# Fitting a nanobody to an Imm35 domain

How does a binder hold a surface where oily and charged side chains lie close together? Leucines favor cover from water, while glutamates and exposed backbone need polar partners if that water is displaced. The site here, on an immunity protein 35 domain-containing protein from Actinomycetes, presents this mixture across helices, strands and loops.

The binder is a 119-residue nanobody with three binding loops, CDR1, CDR2 and CDR3. All structures and binding outcomes below come from computer prediction, with nothing measured at the bench.

Target sequence: MPQITYDEARDLVRAQLEPGWTPGTFCLDDRKIVENDTMFVFAVGAREHLVDGDISYAVAGSVPVVYKETGELALLPSVDVGTDPTVTQRPNPDPTLR

Starting nanobody: EVQLLESGGGLVQPGGSLRLSCAASGRTSSGFIMAWFRQAPGKERELVSEIMGGLRTKYADSVKGRFTISRDNSKNTLYLQMNSLKPEDTAVYYCNAIRLRYRGDDEYWGQGTLVTVSS

Predicted complex (target, then binder):
Amino acid sequence: MPQITYDEARDLVRAQLEPGWTPGTFCLDDRKIVENDTMFVFAVGAREHLVDGDISYAVAGSVPVVYKETGELALLPSVDVGTDPTVTQRPNPDPTLR
Amino acid sequence: EVQLLESGGGLVQPGGSLRLSCAASGRTSSGFIMAWFRQAPGKERELVSEIMGGLRTKYADSVKGRFTISRDNSKNTLYLQMNSLKPEDTAVYYCNAIRLRYRGDDEYWGQGTLVTVSS
Repeated sequence: MPQITYDEARDLVRAQLEPGWTPGTFCLDDRKIVENDTMFVFAVGAREHLVDGDISYAVAGSVPVVYKETGELALLPSVDVGTDPTVTQRPNPDPTLR
Repeated sequence: EVQLLESGGGLVQPGGSLRLSCAASGRTSSGFIMAWFRQAPGKERELVSEIMGGLRTKYADSVKGRFTISRDNSKNTLYLQMNSLKPEDTAVYYCNAIRLRYRGDDEYWGQGTLVTVSS
């Protein structure tokens, strides 16, 4: 099974989390590509928070990831991802920000 | 592999309460969509409620305010608290879990538990 690409993983996360999203307007903030050898990491939330800075729309606790080998979408605790030294980030040259 | 086993169904009078449990065997994660469906005699199976991690819950309009879905990750168990039960809630209730995956989700169903609301 070929490994999932970043774009395919991003499309999966958007397709699964955008329908029925609340509060606010769904946004996948892909201004940075965040990954390690095994997974892509995504920043999702309300556009009102992620872009406009309104903290009343902040969503707590979990970070969507897509595992590269299996294509599985999982939700990991944000603290586990944020403290994982293997996870790196780099600017995305072509962000969708939607 | 995931197996789902429901329990907690039974006979209850209108206005009563029941709590359904769905024990999962095998690994699930908060990224699974976990749900309760029900099927009344002669009707199509319908979504009652779903939960995905800490991101969302959803309820059918007919049960809002009366039913509460919850998940205990330490026990790998999904719950449905059903209050103010009505005869129209009579159905077999099924636990459902979906592992979200690029090019082919995995979907799992329990065998169901019967809830009868009758005087």

Residues are numbered sequentially along each chain, without an antibody numbering scheme. Each step changes the nanobody and is compared with the parent sequence, the best design up to that point.

## Step 1

With Phe32→Trp/Arg99→Leu, computed binding goes down. In the parent, Phe32 in CDR1 only grazes the target's Glu72, while Arg99 in CDR3 lies against that glutamate and forms a salt bridge with it. The variant cannot be placed with confidence. Leucine cannot pair with a charge, which is a plausible cause, but the bulkier tryptophan may also contribute.

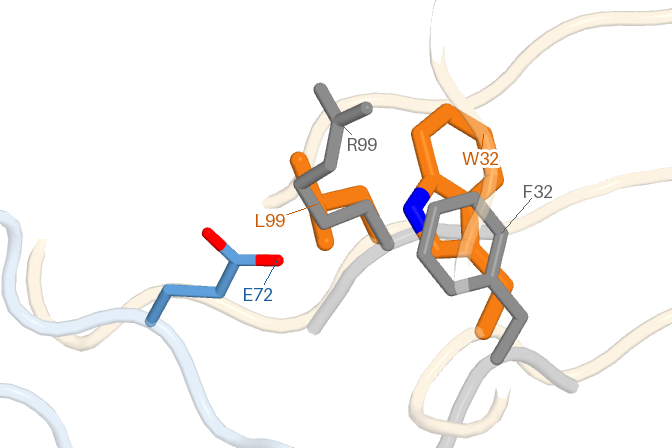
Arg99→Leu and Phe32→Trp near the target's Glu72, with old side chains in gray, new ones in orange and target residues in blue. Only one of the repeated predictions is pictured each time, with dashes for its possible hydrogen bonds; only those that persist from model to model count as bonds in the text.

## Step 2

Ser29→Asp weakens the modelled interaction. This CDR1 serine makes only glancing contact with the target's Glu72, and no reliable pose emerges once it is replaced. Aspartate may put a negative charge too close to another.

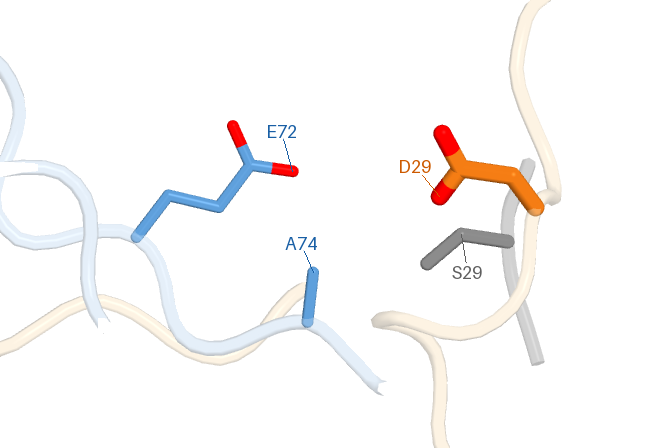
Ser29→Asp beside target residues Glu72 and Ala74.

## Step 3

Met52→Val/Arg103→His makes the nanobody less likely to bind, by the model. Met52 in CDR2 rests on the target's Leu17 and Leu75, and Arg103 in CDR3 forms a salt bridge with its Glu8. The variant's placement is uncertain. Valine has less reach and histidine is mostly uncharged, so either could be responsible.

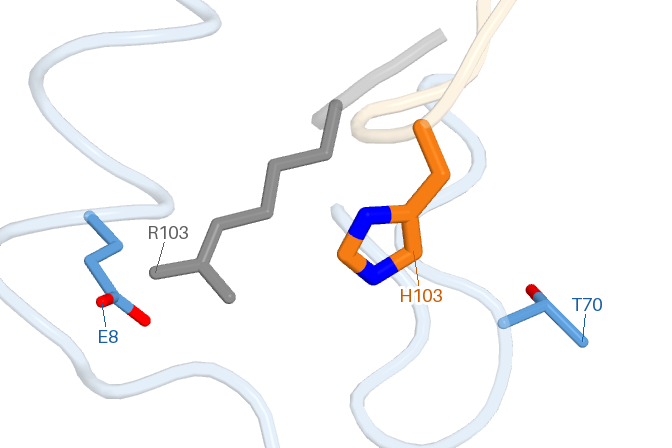
Arg103→His with the target's Glu8 and Thr70.

## Step 4

Gly31→Met leaves computed binding about level. The CDR1 glycine brushes target residues Leu73, Ala74 and Leu75, whereas methionine packs against the last two. In CDR2, Leu55 also gains contact with the target's Trp21, and Arg56 a hydrogen bond to the backbone of its Pro19. These extra contacts bring no clear benefit, so the parent stays.

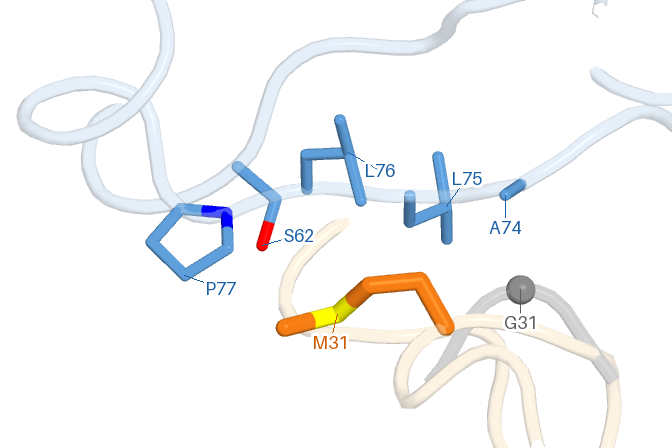
Gly31→Met among target residues including Ala74, Leu75 and Pro77.

## Step 5

The modelled interaction gets weaker with Arg101→Thr. In the parent, this CDR3 arginine lies along the target's Glu72. The variant has no dependable pose, perhaps because short, neutral threonine offers neither the same packing surface nor a positive charge near the acid.

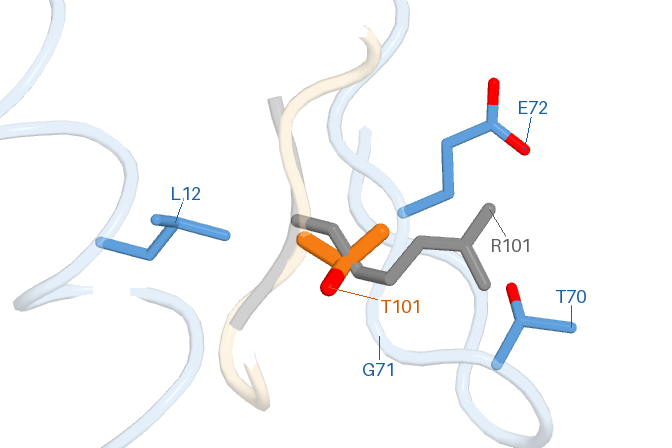
Arg101→Thr near the target's Thr70, Gly71 and Glu72.

## Step 6

Tyr102→Asn lowers computed binding. The CDR3 tyrosine packs against the target's Ile4 and Glu8, hydrogen-bonds to Glu8, and pairs backbone to backbone with its Gly71. With asparagine, the model settles on no clear arrangement. The backbone bond remains chemically possible, so the likelier loss is the broad ring and the reach of its hydroxyl.

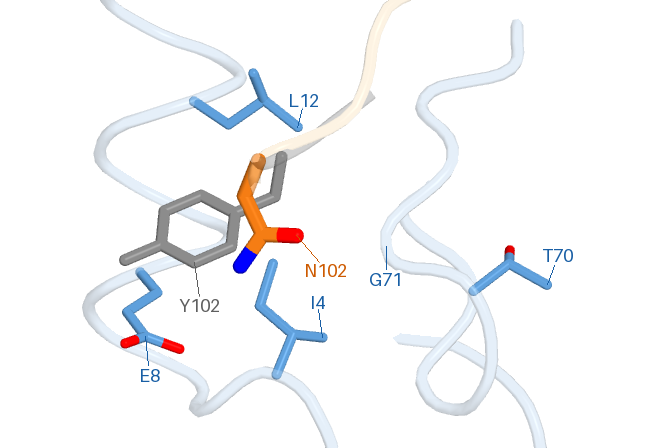
Tyr102→Asn with target residues Ile4, Glu8 and Gly71.

## Step 7

Under Gly31→Lys/Arg56→Met, computed binding drops sharply. The parent's Gly31 sits lightly against the target's Leu73 to Leu75, and Arg56 hydrogen-bonds to the backbone of its Gln16. No trustworthy pose remains. Lysine brings charge to a nonpolar spot, and methionine lacks arginine's hydrogen-bond donors, but their effects cannot be separated.

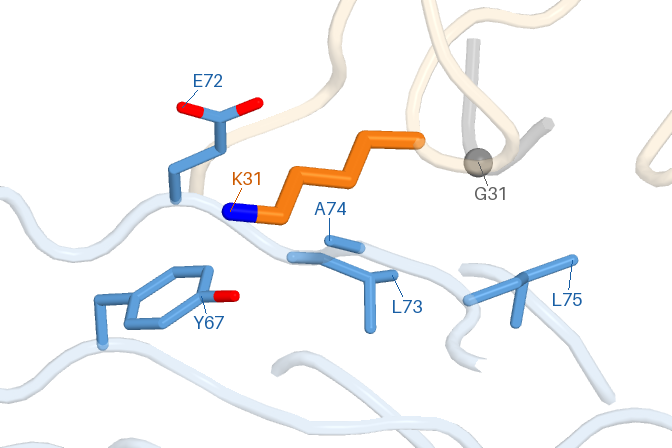
Gly31→Lys, laid onto the earlier design's pose, near the target's Leu73, Ala74 and Leu75.

## Step 8

Leu100→Ile strengthens the modelled interaction. This CDR3 leucine packs against the target's Gln16 and Leu73 and shares a backbone hydrogen bond with Leu73. Isoleucine keeps all of that and also reaches Leu12 on the target's helix. It branches closer to the backbone, which may fit this spot better and favor a strand-like shape. Ile100 joins the parent sequence.

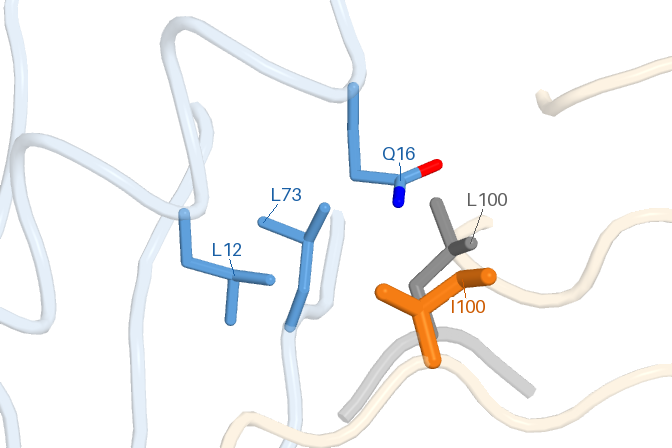
Leu100→Ile among the target's Leu12, Gln16 and Leu73.

## Step 9

Gly31→Ala/Ile100→Phe leaves the design far less likely to bind, by the model. The parent has Gly31 skimming the target's strand and Ile100 nestled against its Leu12, Gln16 and Leu73. The variant finds no convincing position. Both changes add bulk, and this step alone cannot say which matters.

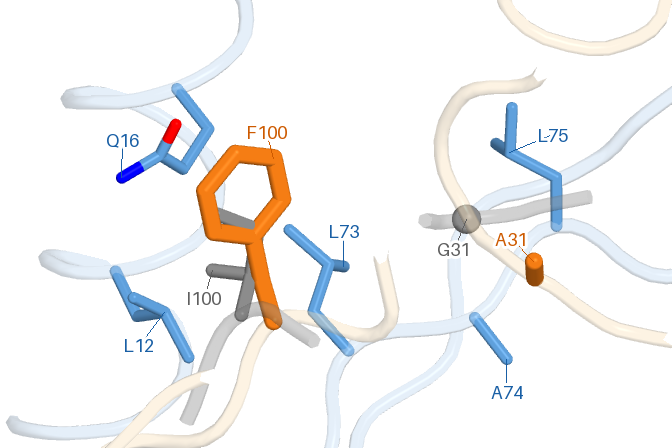
Ile100→Phe and Gly31→Ala with the target's Leu12, Gln16 and Leu73 to Leu75.

## Step 10

Arg99→Asn sends computed binding steeply down. Arginine's packing and salt bridge with the target's Glu72 give way to an uncertain pose. Asparagine is polar but short and neutral, which suggests that this position needs reach and positive charge. The loss with leucine in step 1 fits that reading.

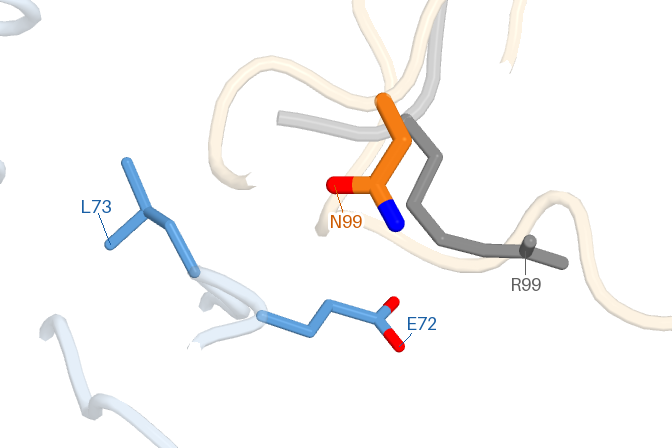
Arg99→Asn, overlaid on the earlier design's pose, beside the target's Glu72 and Leu73.

## Step 11

The modelled interaction becomes much weaker with Met52→Asn. In the current parent, the methionine contacts the target's Leu17 and Leu73, and without it the nanobody has no well-defined placement. A small polar amide is probably a poor cover for these leucines, which offer no side-chain hydrogen bonds.

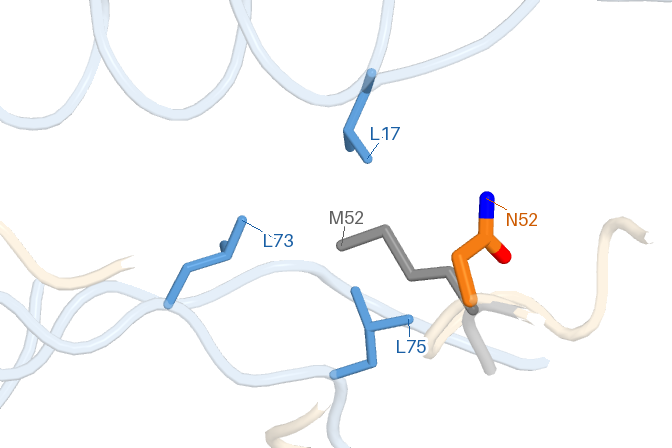
Met52→Asn on the earlier design's pose, facing the target's Leu17, Leu73 and Leu75.

## Step 12

Gly31→Ala/Arg103→Ile produces a large fall in computed binding. In this parent, Gly31 still skims the target's strand, while Arg103 rests on its Met1 instead of bridging to Glu8. The variant's pose is unresolved. Losing a positive charge near an acidic surface could hurt, but alanine is not tested alone, so the cause stays open.

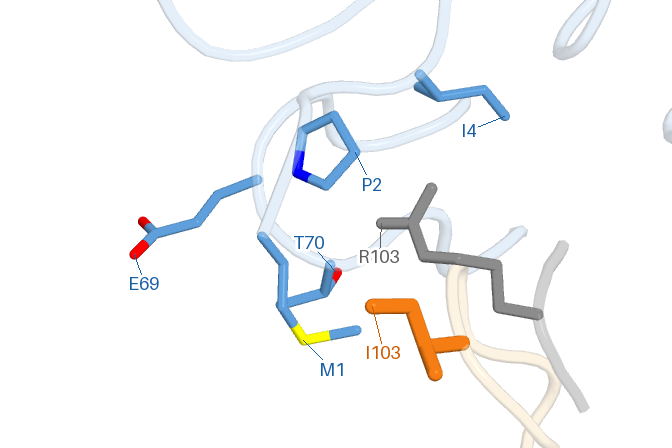
Arg103→Ile, superimposed on the earlier design's pose, near the target's Met1, Pro2 and Ile4.

## Step 13

Ile100→Phe alone makes binding much less likely, by the model. Isoleucine's fit against the target's Leu12, Gln16 and Leu73 is replaced by no confident arrangement. The rigid ring is probably too large for a space that accepts leucine and isoleucine. This change is enough to account for the loss in step 9.

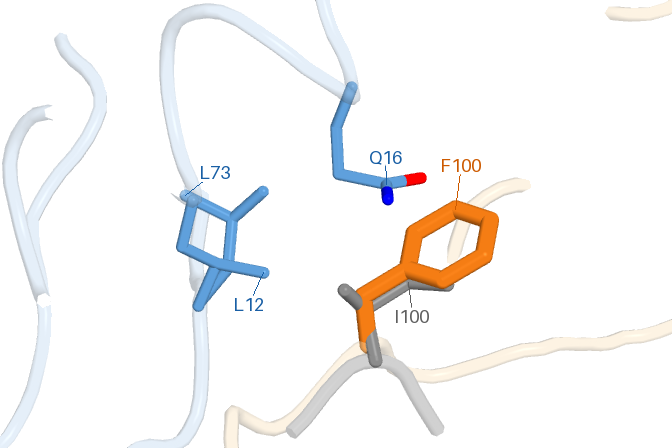
Ile100→Phe with target residues Leu12, Gln16 and Leu73.

## Step 14

With Gly54→Glu, computed binding goes up. The CDR2 glycine has no lasting contact with the target, whereas glutamate hydrogen-bonds to its Ser62. A carboxylate is a good acceptor for a serine hydroxyl, and this added anchor probably explains the gain. Glu54 is carried forward.

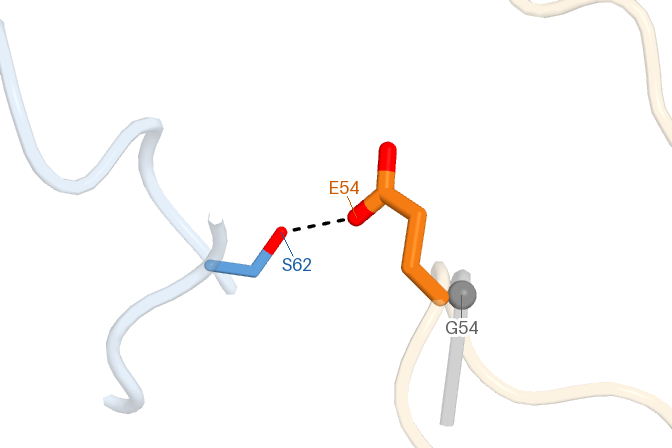
Gly54→Glu beside the target's Ser62.

## Step 15

Ile33→Leu/Met52→Leu makes the modelled interaction stronger. In CDR1, Ile33 grazes the target's Gln16, while Leu33 makes no consistent contact. At position 52, methionine's packing on the target's Leu17 and Leu73 becomes leucine's on Leu17 and Leu75. The nanobody's Arg56 also gains a hydrogen bond to Gln16. Leucine may suit the oily patch better, though neither change can take the credit alone. Both enter the parent sequence.

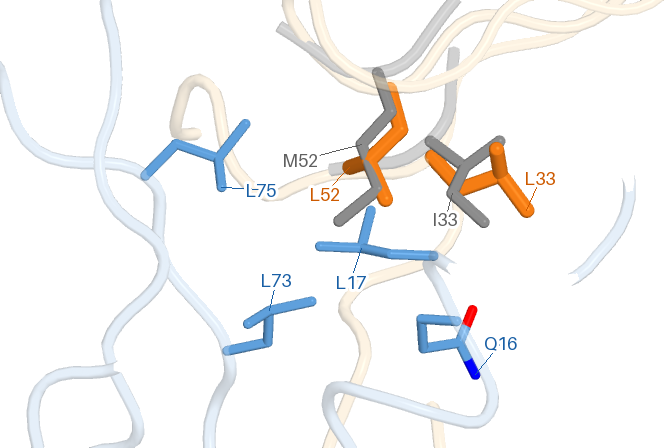
Met52→Leu and Ile33→Leu with the target's Gln16, Leu17, Leu73 and Leu75.

## Step 16

After Leu55→Ile, computed binding goes down. The CDR2 leucine covers the target's Leu17 and Leu75, and isoleucine keeps both while adding Trp21. However, the nanobody's Leu52 loses its packing on those leucines, and Arg56 loses its newly gained bond to the target's Gln16. The different branching seems to unsettle neighboring residues, so Leu55 stays.

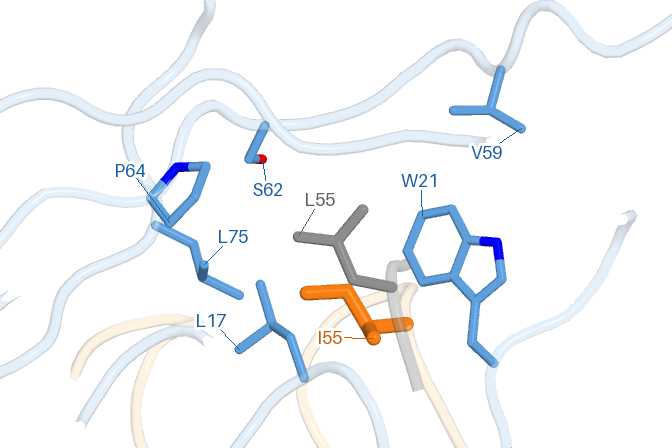
Leu55→Ile among target residues including Leu17, Trp21 and Leu75.

## Step 17

Lys58→Arg leaves the design about as likely to bind as before, by the model. This CDR2 lysine has no persistent target contact, while arginine hydrogen-bonds to the backbone of the target's Pro19. A bond at the rim may be worth little when water can do the same job. The parent keeps lysine.

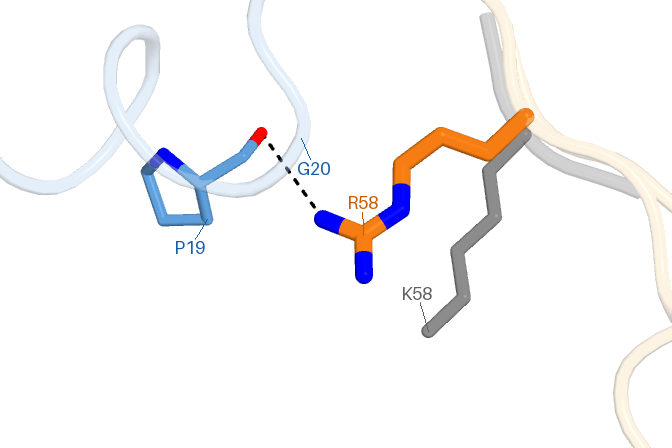
Lys58→Arg near the target's Pro19 and Gly20.

## The resulting design

The best design comes from step 15 and carries Ile33→Leu/Met52→Leu/Gly54→Glu/Leu100→Ile. Its computed binding is far above that of the starting nanobody, although the predicted interface is only moderately confident.

Final nanobody: EVQLLESGGGLVQPGGSLRLSCAASGRTSSGFLMAWFRQAPGKERELVSEILGELRTKYADSVKGRFTISRDNSKNTLYLQMNSLKPEDTAVYYCNAIRIRYRGDDEYWGQGTLVTVSS

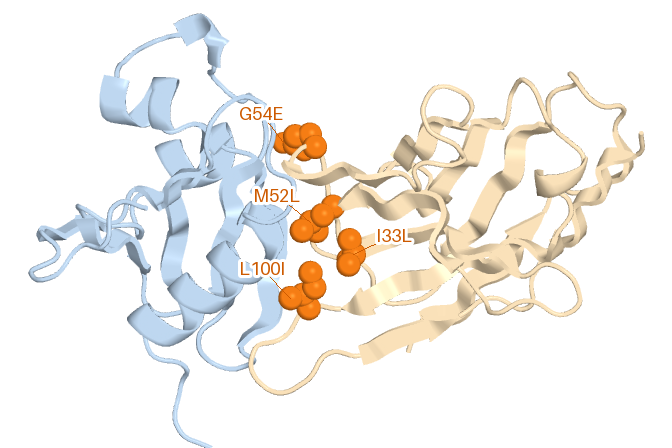
The whole final complex, with the target in pale blue, the nanobody in pale orange and side chains that differ from the start as orange spheres.

## What this target wants

The predictions favor a CDR3 that pairs with the target's backbone at Gly71 and Leu73. Along that loop, they favor arginines at 99 and 101 beside the target's Glu72, isoleucine at 100 against its Leu12, Gln16 and Leu73, and tyrosine at 102 against its Ile4 and Glu8. Arg103 looks worth keeping, though it is only ever replaced alongside another change.

In CDR2, the model prefers leucines at 52 and 55 over the target's Leu17 and Leu75, with Leu52 tested only together with Leu33. Polar anchors flank them, with Glu54 bonding to the target's Ser62 and Arg56 to its Gln16. From CDR1, Ser30 bonds to the backbone of the target's Leu75 and Arg27 forms a salt bridge with its Glu72, though neither is varied.

The predictions argue against an acid at nanobody position 29, short neutral residues at 99, 101 or 102, a small polar residue at 52, isoleucine at 55 and an aromatic ring at 100. Extra contacts, as at 31 and 58, do not necessarily raise computed binding, and one that displaces its neighbors' contacts may lower it.